# Editing a minibinder against an iron-molybdenum cofactor biosynthesis domain protein

## The starting design

The starting design is an 88-residue helical minibinder. Its target is a dinitrogenase iron-molybdenum cofactor biosynthesis domain-containing protein from Chromatiales, possibly just one domain of it.

Target sequence: MRIAVSSQNLRTITAHAGKTRRFLIFEVDGAGTPREVEQLELPNGMALHDYHGPDHPLFTSGLDAVVTGSAGSNFVQRLARAGIRVHATSETDPLAALRALAAGEPLPPPVPHEH

Starting binder: GPYDIELIRRDVAELAALFRKHPEAFERFKERFERAAGVRIPSNDVDRYMSELLELLVSAARNPGSPRAPLIVNRFYETMVEVEAEVQ

Here is the predicted structure of the unmutated complex.
């Protein structure tokens, strides 16, 4: 299972997935162990909020899901059309979030305010 | 691994360039970031503000054991991408 985490600082889960240009890409194995395998950095003007083409790297990276601090409904709908699930959470540690997701445990819900 | 301090320096420099071109974006960033992170940086000059902001971020990145350090860095990046999108 291949999961991207929106992470503009390349360390923690960051909010505003559609405005984010950096993602950590993890493989999660059958035992539920996450391993970071790639970092995706989008060029200026290519955050999903700013680019509407079907060839967007988020759609061509083989992703099963995206984990983020927050995402708008348009982001969620565009990813759903590509078969990519979106998980919003207040968790800031990518490994903690991915371990919980792999265990079938609920993630802490996102912060109520839009970020 | 610890925060990438050179990435923080680059991102602050790029954001400073944006604020020189878009003074309203600077005003929005200053208000939102200081409120969200619970800090005050009293300078209203872009270059001085961004130098002081960089010192704050680097100090936070070097003390990851403090509960406030990750929050300061996360609030910076959340506010940065939000304000950048408004300028687009």
């Amino acid at each position: 299972m291949r999961i991207a985490v929106s992470s503009q600082n390349l360390r923690t889960i960051t909010a505003h997935a559609g405005k984010t240009r950096r993602f950590l890409i993890f493989e999660v194995d059958g035992a539920g162990t996450p391993r970071e395998v790639e970092q995706l950095e989008l060029p200026n003007g290519m955050a999903l909020h700013d680019y509407h083409g079907p060839d967007h790297p988020l759609f061509t990276s083989g992703l099963d899901a995206v984990v983020t601090g927050s995402a708008g409904s348009n982001f969620v709908q565009r990813l759903a059309r590509a078969g990519i699930r979106v998980h919003a959470t207040s968790e800031t540690d990518p490994l903690a979030a991915l371990r919980a997701l792999a265990a079938g445990e609920p993630l802490p819900p996102p912060v109520p305010h839009e970020h | 691994g610890p925060y990438d301090i050179e990435l923080i320096r680059r991102d602050v420099a790029e954001l400073a360039a944006l604020f020189r071109k878009h003074p309203e974006a600077f005003e929005r960033f200053k208000e939102r970031f200081e409120r969200a992170a619970g800090v005050r940086i009293p300078s209203n000059d872009v270059d001085r503000y961004m130098s002081e902001l960089l010192e704050l971020l680097v100090s936070a990145a070097r003390n990851p054991g403090s509960p406030r350090a990750p929050l300061i860095v996360n609030r910076f990046y959340e506010t940065m991408v939000e304000v950048e999108a408004e300028v687009q």

The binder holds the target mainly through helices 1 and 4. On helix 1, L7 rests against target N9, L10 and R22. Binder R10 forms a salt bridge with target E41 while lying near the like-charged target R22, which pairs with binder D11.

On helix 4, N74 hydrogen-bonds to target T12, Y77 lies against target Q8 and N9, and E78 meets target A15. Binder M80, V81, E82 and A85 together cover target Q8, H16 and K19, and the terminal Q88 reaches target D50.

All structures here are models, and every effect on binding is a computed estimate, untested by experiment. Each trial edits the working design, the best so far, and is compared with it.

## Trial 1: Y to E at position 3, V to H at 81, A to W at 85

Q: What follows from an acid near the N-terminus and larger side chains on helix 4?

A: A large predicted loss, with no reliable pose. Before the edits, binder Y3 only grazes the target, while V81 and A85 both sit against target K19. Bulky rings may crowd that surface, though no single edit can be blamed.

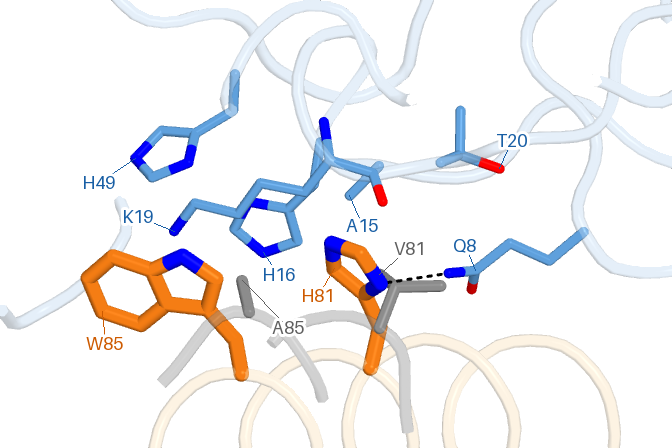
V to H at 81 and A to W at 85 near target Q8, H16 and K19, with old side chains gray, new ones orange and target residues blue. Each close-up shows one of several predicted models, with close polar atoms joined by dashes; the text follows the consensus of the predictions, so the two can differ.

## Trial 2: L to F at position 7, N to S at 74

Q: How does the binder take a ring on helix 1 and a shorter polar group on helix 4?

A: It is predicted to bind far worse, and its placement becomes uncertain. Phenylalanine may not fit where binder L7 nestles against target N9, L10 and R22, and serine may fall short of target T12.

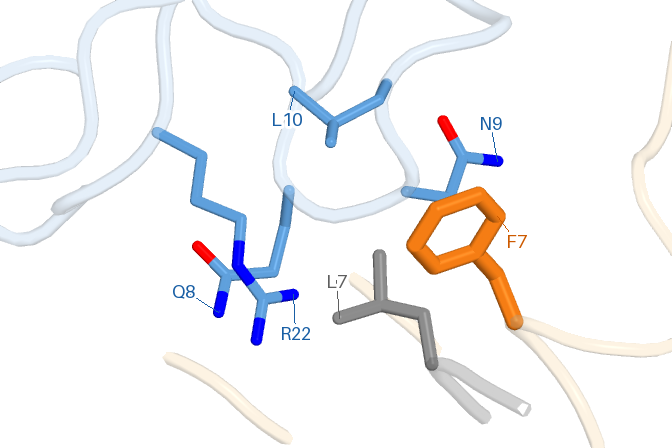
L to F at 7 beside target N9, L10 and R22.

## Trial 3: F to Y at position 19, L to G at 54, N to D at 74

Q: What do these edits in helices 1, 3 and 4 do?

A: The design is predicted to bind more weakly. Binder D74 lacks the hydrogen bond to target T12 and only brushes target N9, while binder E78 leaves target A15. Binder positions 19 and 54 stay off the interface, though glycine could destabilize helix 3.

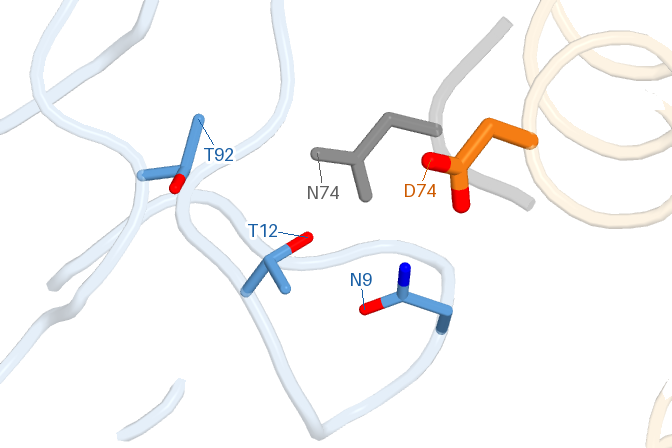
N to D at 74 with target N9 and T12.

## Trial 4: Y to F at position 77, E to M at 78

Q: What happens when helix 4 becomes less polar?

A: The result is a predicted loss. Binder F77 keeps tyrosine's contacts with target Q8 and N9. Binder M78 spreads from target A15 onto T14 and H16, but binder V81 loses its hold on that histidine, so the added packing may partly displace what was there.

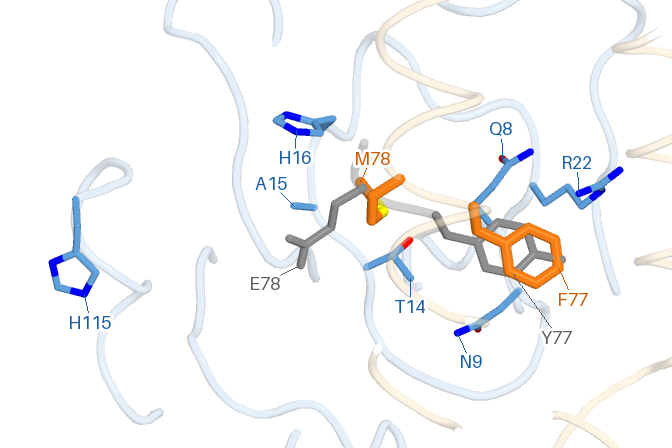
Y to F at 77 and E to M at 78 with target Q8, N9, T14, A15 and H16.

## Trial 5: R to L at position 10, N to Y at 74

Q: How do leucine on helix 1 and tyrosine on helix 4 fare?

A: Binding is predicted to be far weaker, and no dependable pose emerges. Leucine cannot form binder R10's salt bridge to target E41, and tyrosine is much bulkier than the asparagine that bonds to target T12. Either could matter.

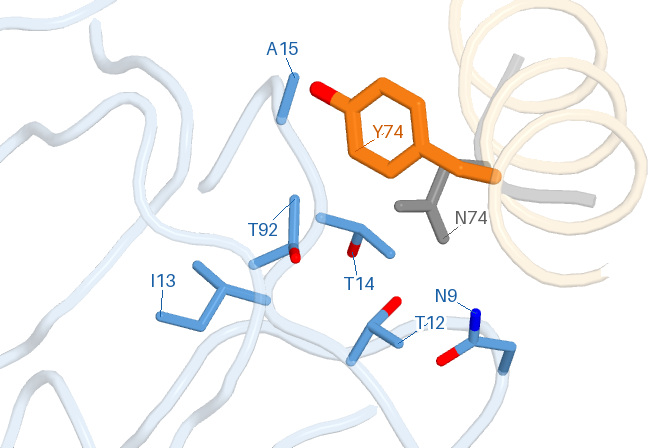
N to Y at 74 near target N9, T12 and T14.

## Trial 6: L to M at position 7, Q to R at 88

Q: What comes of longer side chains on helix 1 and at the C-terminus?

A: The variant is predicted to bind worse. Binder M7 touches the same residues as leucine, and R88 stays against target D50 while adding a hydrogen bond to target N44. However, binder R10 loses its salt bridge to target E41 and binder E78 leaves target A15, which may outweigh the new bond.

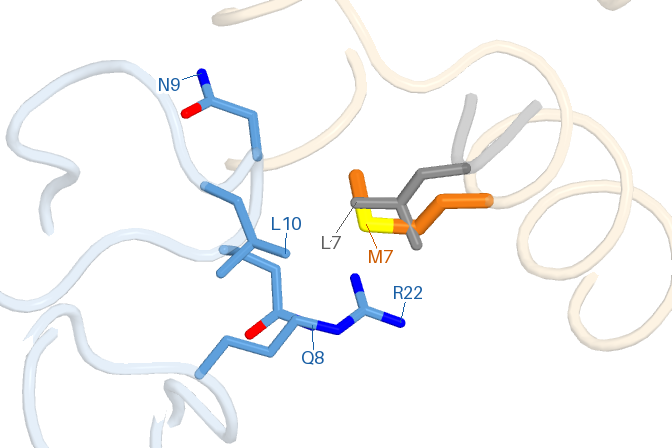
L to M at 7 against target N9, L10 and R22.

## Trial 7: Y to F at position 77, M to Q at 80

Q: What if helix 4 gives up a hydroxyl and acquires an amide?

A: This brings a large predicted gain and becomes the working design. Binder F77 still lies against target Q8 and N9. Where methionine simply touched target Q8, binder Q80 hydrogen-bonds to it, matching amide with amide.

Elsewhere, binder D4 settles against target R11, binder E14 pairs with target R21, and binder Q88 meets target G45, although the contact with target A15 goes. Since F77 also appears in trial 4's predicted loss, Q80 is the likelier contributor, but it is not tested alone.

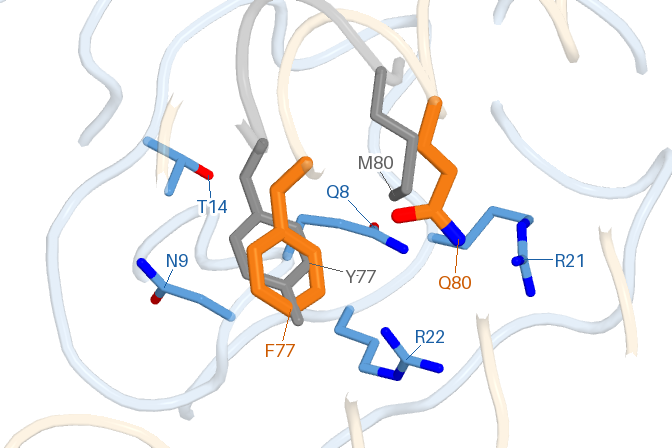
Y to F at 77 and M to Q at 80 with target Q8 and N9.

## Trial 8: L to N at position 7, F to L at 77

Q: What is the effect of a polar residue on helix 1 and a smaller hydrophobic one on helix 4?

A: The design is predicted to bind much more weakly and has no convincing pose. Binder L7 and F77 both lean on target N9, so these edits may strip nonpolar packing from around the same loop.

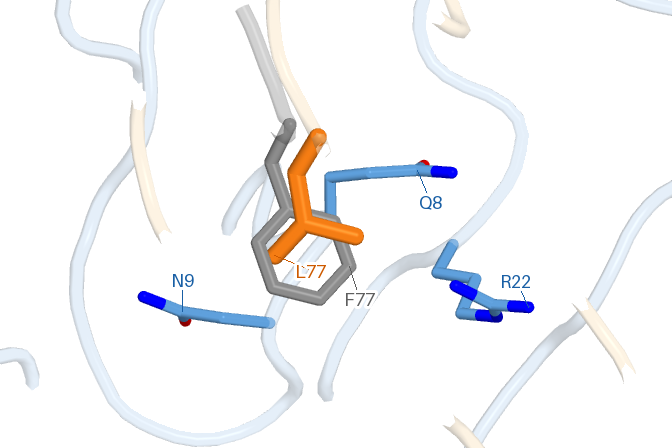
F to L at 77 near target Q8 and N9.

## Trial 9: D to E at position 4, R to N at 10

Q: How does a longer acid in the opening loop combine with a neutral residue on helix 1?

A: The pair gives a large predicted loss. Binder E4 retains aspartate's salt bridge to target R11 but not its packing. Binder N10, short and uncharged, no longer engages target E41, and binder Q80 loses its bond to target Q8.

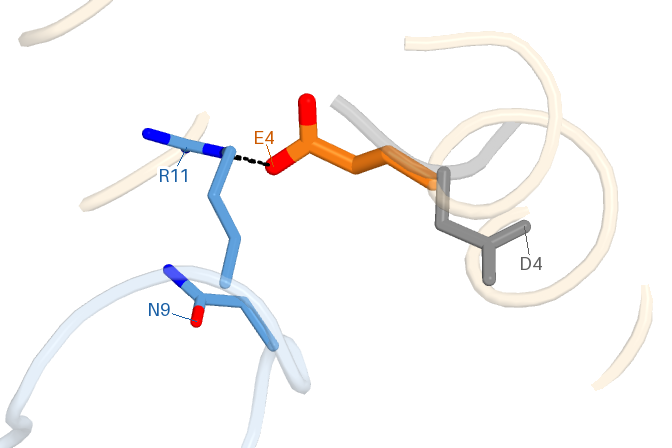
D to E at 4 beside target R11.

## Trial 10: Y to W at position 3, L to E at 7

Q: What do a larger ring in the opening loop and an acid on helix 1 do?

A: The variant is predicted to bind far worse, and it docks differently. Binder E7 pairs with target K19, away from leucine's site on target N9, L10 and R22. The faint contact at position 3 moves from target R11 to H49. A charge may be a poor substitute for leucine's packing.

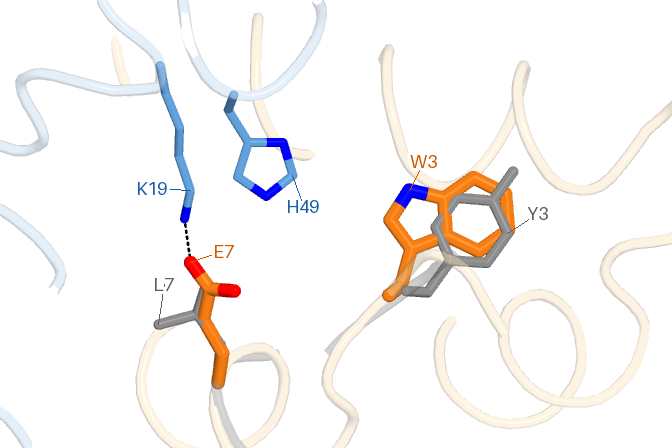
L to E at 7 and Y to W at 3 with target K19 and H49, the old binder overlaid on the new pose.

## Trial 11: K to E at position 21, A to D at 85

Q: What happens with added acids on helices 1 and 4?

A: The design is predicted to bind more tightly, and both edits carry forward. Binder D85 keeps alanine's contact with target K19 and also touches and hydrogen-bonds to target H49. A short acid plausibly suits this lysine and histidine, despite the like charge of nearby target D50. Binder position 21 makes no lasting contact either way, but its charge could contribute.

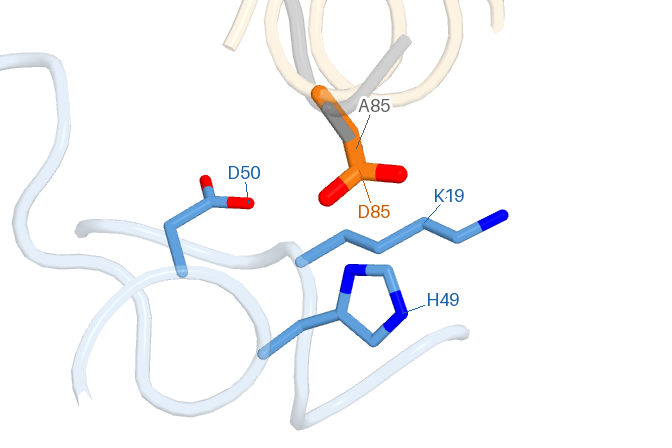
A to D at 85 among target K19, H49 and D50.

## Trial 12: P to L at position 2, R to E at 10

Q: How does the binder respond to leucine in the opening loop and a charge reversal on helix 1?

A: With a large predicted loss and no trustworthy pose. Binder P2 only skims target R11. Glutamate at position 10 might seem to suit target R22, but it replaces the partner of target E41 with a charge that could repel it.

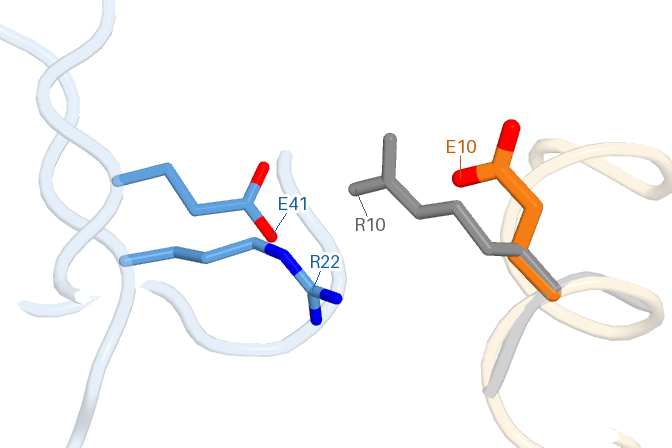
R to E at 10 near target R22 and E41, the variant overlaid on the earlier pose.

## Trial 13: G to Q at position 1, E to K at 21, N to D at 63

Q: What follows from editing two loops and restoring lysine on helix 1?

A: The variant is predicted to bind worse. Binder Q1 makes a backbone hydrogen bond to target R11, which glycine only grazed, and binder Y3 moves against that arginine. Binder D4 loses its salt bridge and packing there, possibly a poor exchange. Binder positions 21 and 63 remain off the interface.

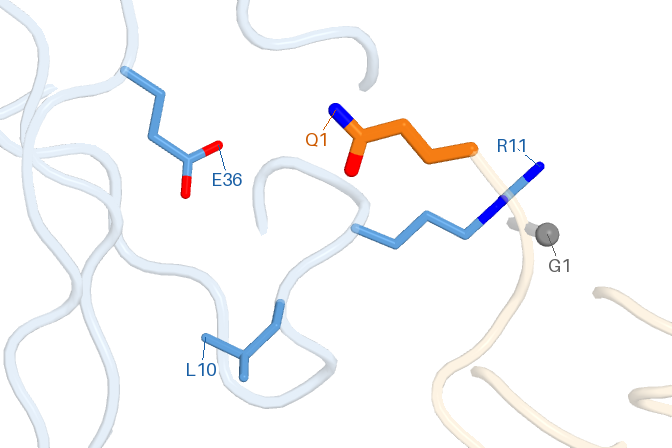
G to Q at 1 near target R11, the old binder overlaid on the new pose.

## Trial 14: D to T at position 4, E to P at 84, Q to L at 88

Q: What do these edits toward the two ends of the chain do?

A: Much weaker binding is predicted. Binder D4 and E84 give up salt bridges to target R11 and R21, and position 88 loses its hydrogen bond to target N44 and its packing on G45 and D50. None of the replacements holds a contact, and proline may also distort helix 4. Binder V81 regains target H16, apparently little compensation.

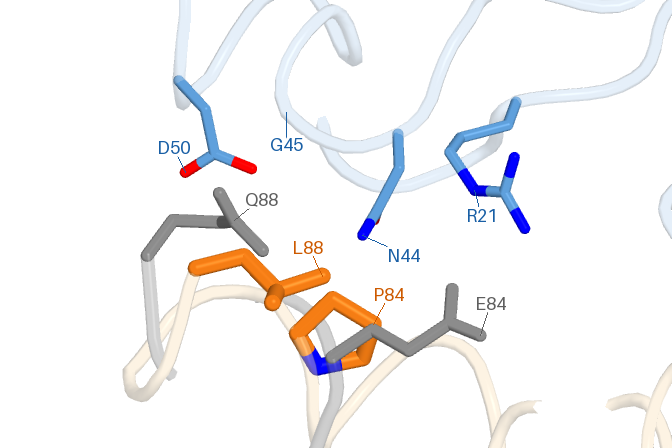
Q to L at 88 and E to P at 84 with target R21, N44, G45 and D50.

## Trial 15: P to E at position 2, L to F at 7

Q: How does phenylalanine on helix 1 fare alongside an acid in the opening loop?

A: The design is predicted to bind far worse, with no settled pose. Binder P2 has little contact to lose. The edit shared with trial 2 strengthens the suspicion that a ring fits poorly against target N9, L10 and R22.

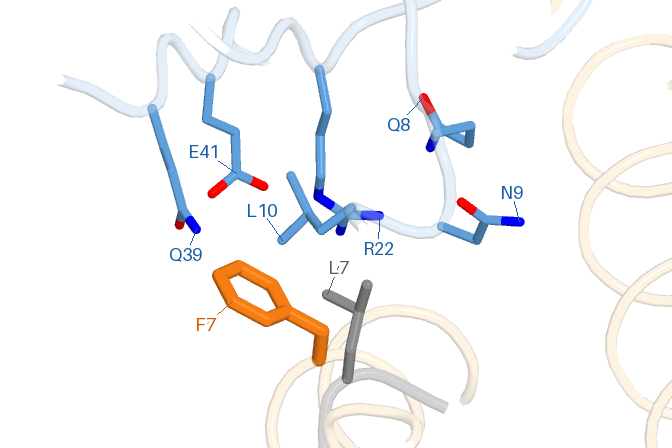
L to F at 7 with target N9, L10 and R22.

## Trial 16: R to Y at position 10, Q to L at 80

Q: What comes of an aromatic residue on helix 1 and leucine on helix 4?

A: A large predicted loss, and the binder cannot be placed with confidence. Tyrosine lacks the charge to pair with target E41, and leucine's side chain cannot hydrogen-bond to target Q8. Their separate costs are unknown.

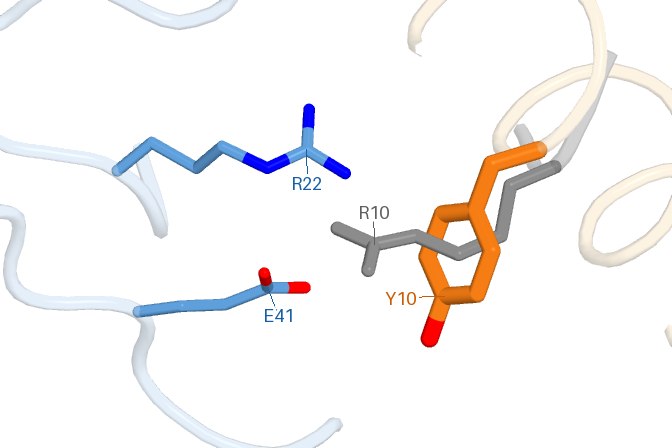
R to Y at 10 near target R22 and E41.

## Trial 17: F to Y at position 77, E to D at 82, E to K at 84

Q: What if helix 4 gets back its tyrosine, with one acid shortened and another made basic?

A: The variant is predicted to bind far more weakly. Binder Y77 still meets target Q8 and N9, and position 82 trades a glancing contact with target H16 for a salt bridge to target K19. But binder K84 faces target R21 with like charge, probably turning attraction into repulsion. Binder Q80's bond to target Q8 also disappears, as does the packing of D4 on target R11 and of D85 on target H49.

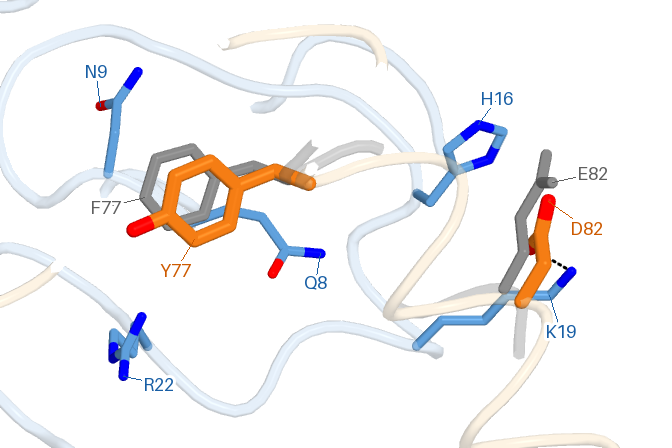
F to Y at 77 and E to D at 82 with target Q8, N9, H16 and K19.

## Trial 18: R to Q at position 10, E to L at 82, E to P at 84

Q: What happens when these charged helix residues become neutral?

A: The outcome is a large predicted loss. Binder Q10 only brushes target R22 and E41, and P84 drops the salt bridge to target R21. Binder L82 and V81 gain packing on target H16, but binder D85 loses its contact with target K19 and its bond to H49, and binder D4 no longer rests on target R11. Nonpolar contact seems not to replace the charge pairs.

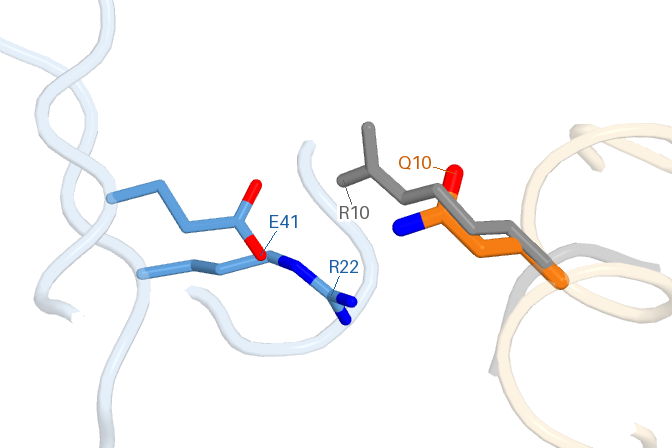
R to Q at 10 beside target R22 and E41.

## Trial 19: Y to F at position 3, R to L at 32, R to T at 75

Q: What is the effect of removing a hydroxyl from the opening loop and arginines from helices 2 and 4?

A: The design is predicted to bind better, and these edits are kept. Binder F3 grazes target R11 as tyrosine did, and positions 32 and 75 make no lasting contact before or after, so their own contacts do not explain the result. Binder E82 gains a salt bridge to target K19. Less positive charge may suit this basic surface.

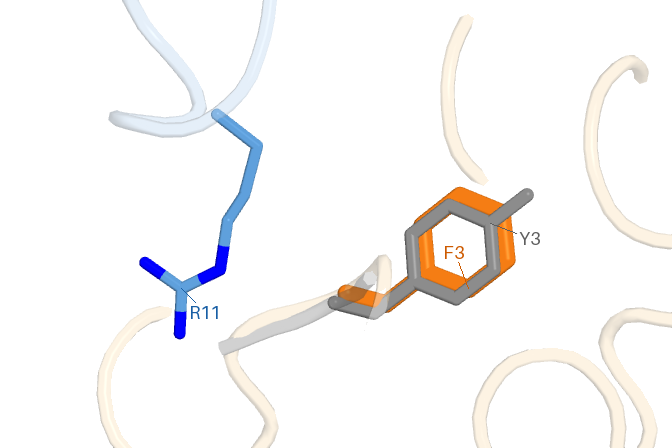
Y to F at 3 near target R11.

## The final design

The best design overall comes from trial 19. It carries F3, E21, L32, T75, F77, Q80 and D85, has a confidently modeled interface, and is predicted to bind far better than the start.

Final binder: GPFDIELIRRDVAELAALFREHPEAFERFKELFERAAGVRIPSNDVDRYMSELLELLVSAARNPGSPRAPLIVNTFFETQVEVEDEVQ

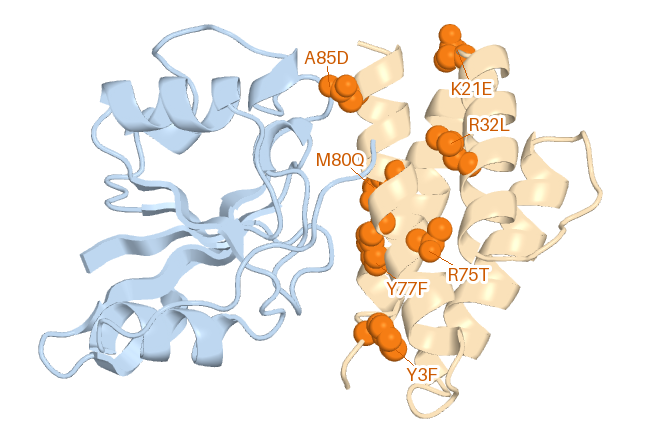
The final complex, with the target pale blue, the binder pale orange and side chains that differ from the start as orange spheres.

## What this target wants

The predictions favor a compact hydrophobic patch surrounded by matched polar groups. Binder L7 and F77 pack around the target's Q8 to L10 loop, with V81 against target Q8 and K19. Binder Q80 supplies an amide for target Q8, and Q88 one for target N44.

They also favor acids facing the target's basic residues: binder D4 at target R11, D11 at target R22, E14 and E84 at target R21, E82 at target K19, and D85 at target K19 and H49. The exception is binder R10, whose long, positive side chain reaches target E41 despite the nearby target R22.

Every trial that replaces binder L7 or R10 gives a predicted loss, as do those putting proline or lysine at 84 or bulky rings at 81 and 85. Because edits always come in combination, these are patterns rather than isolated effects. The predictions favor avoiding such edits, along with new contacts that cost an established salt bridge.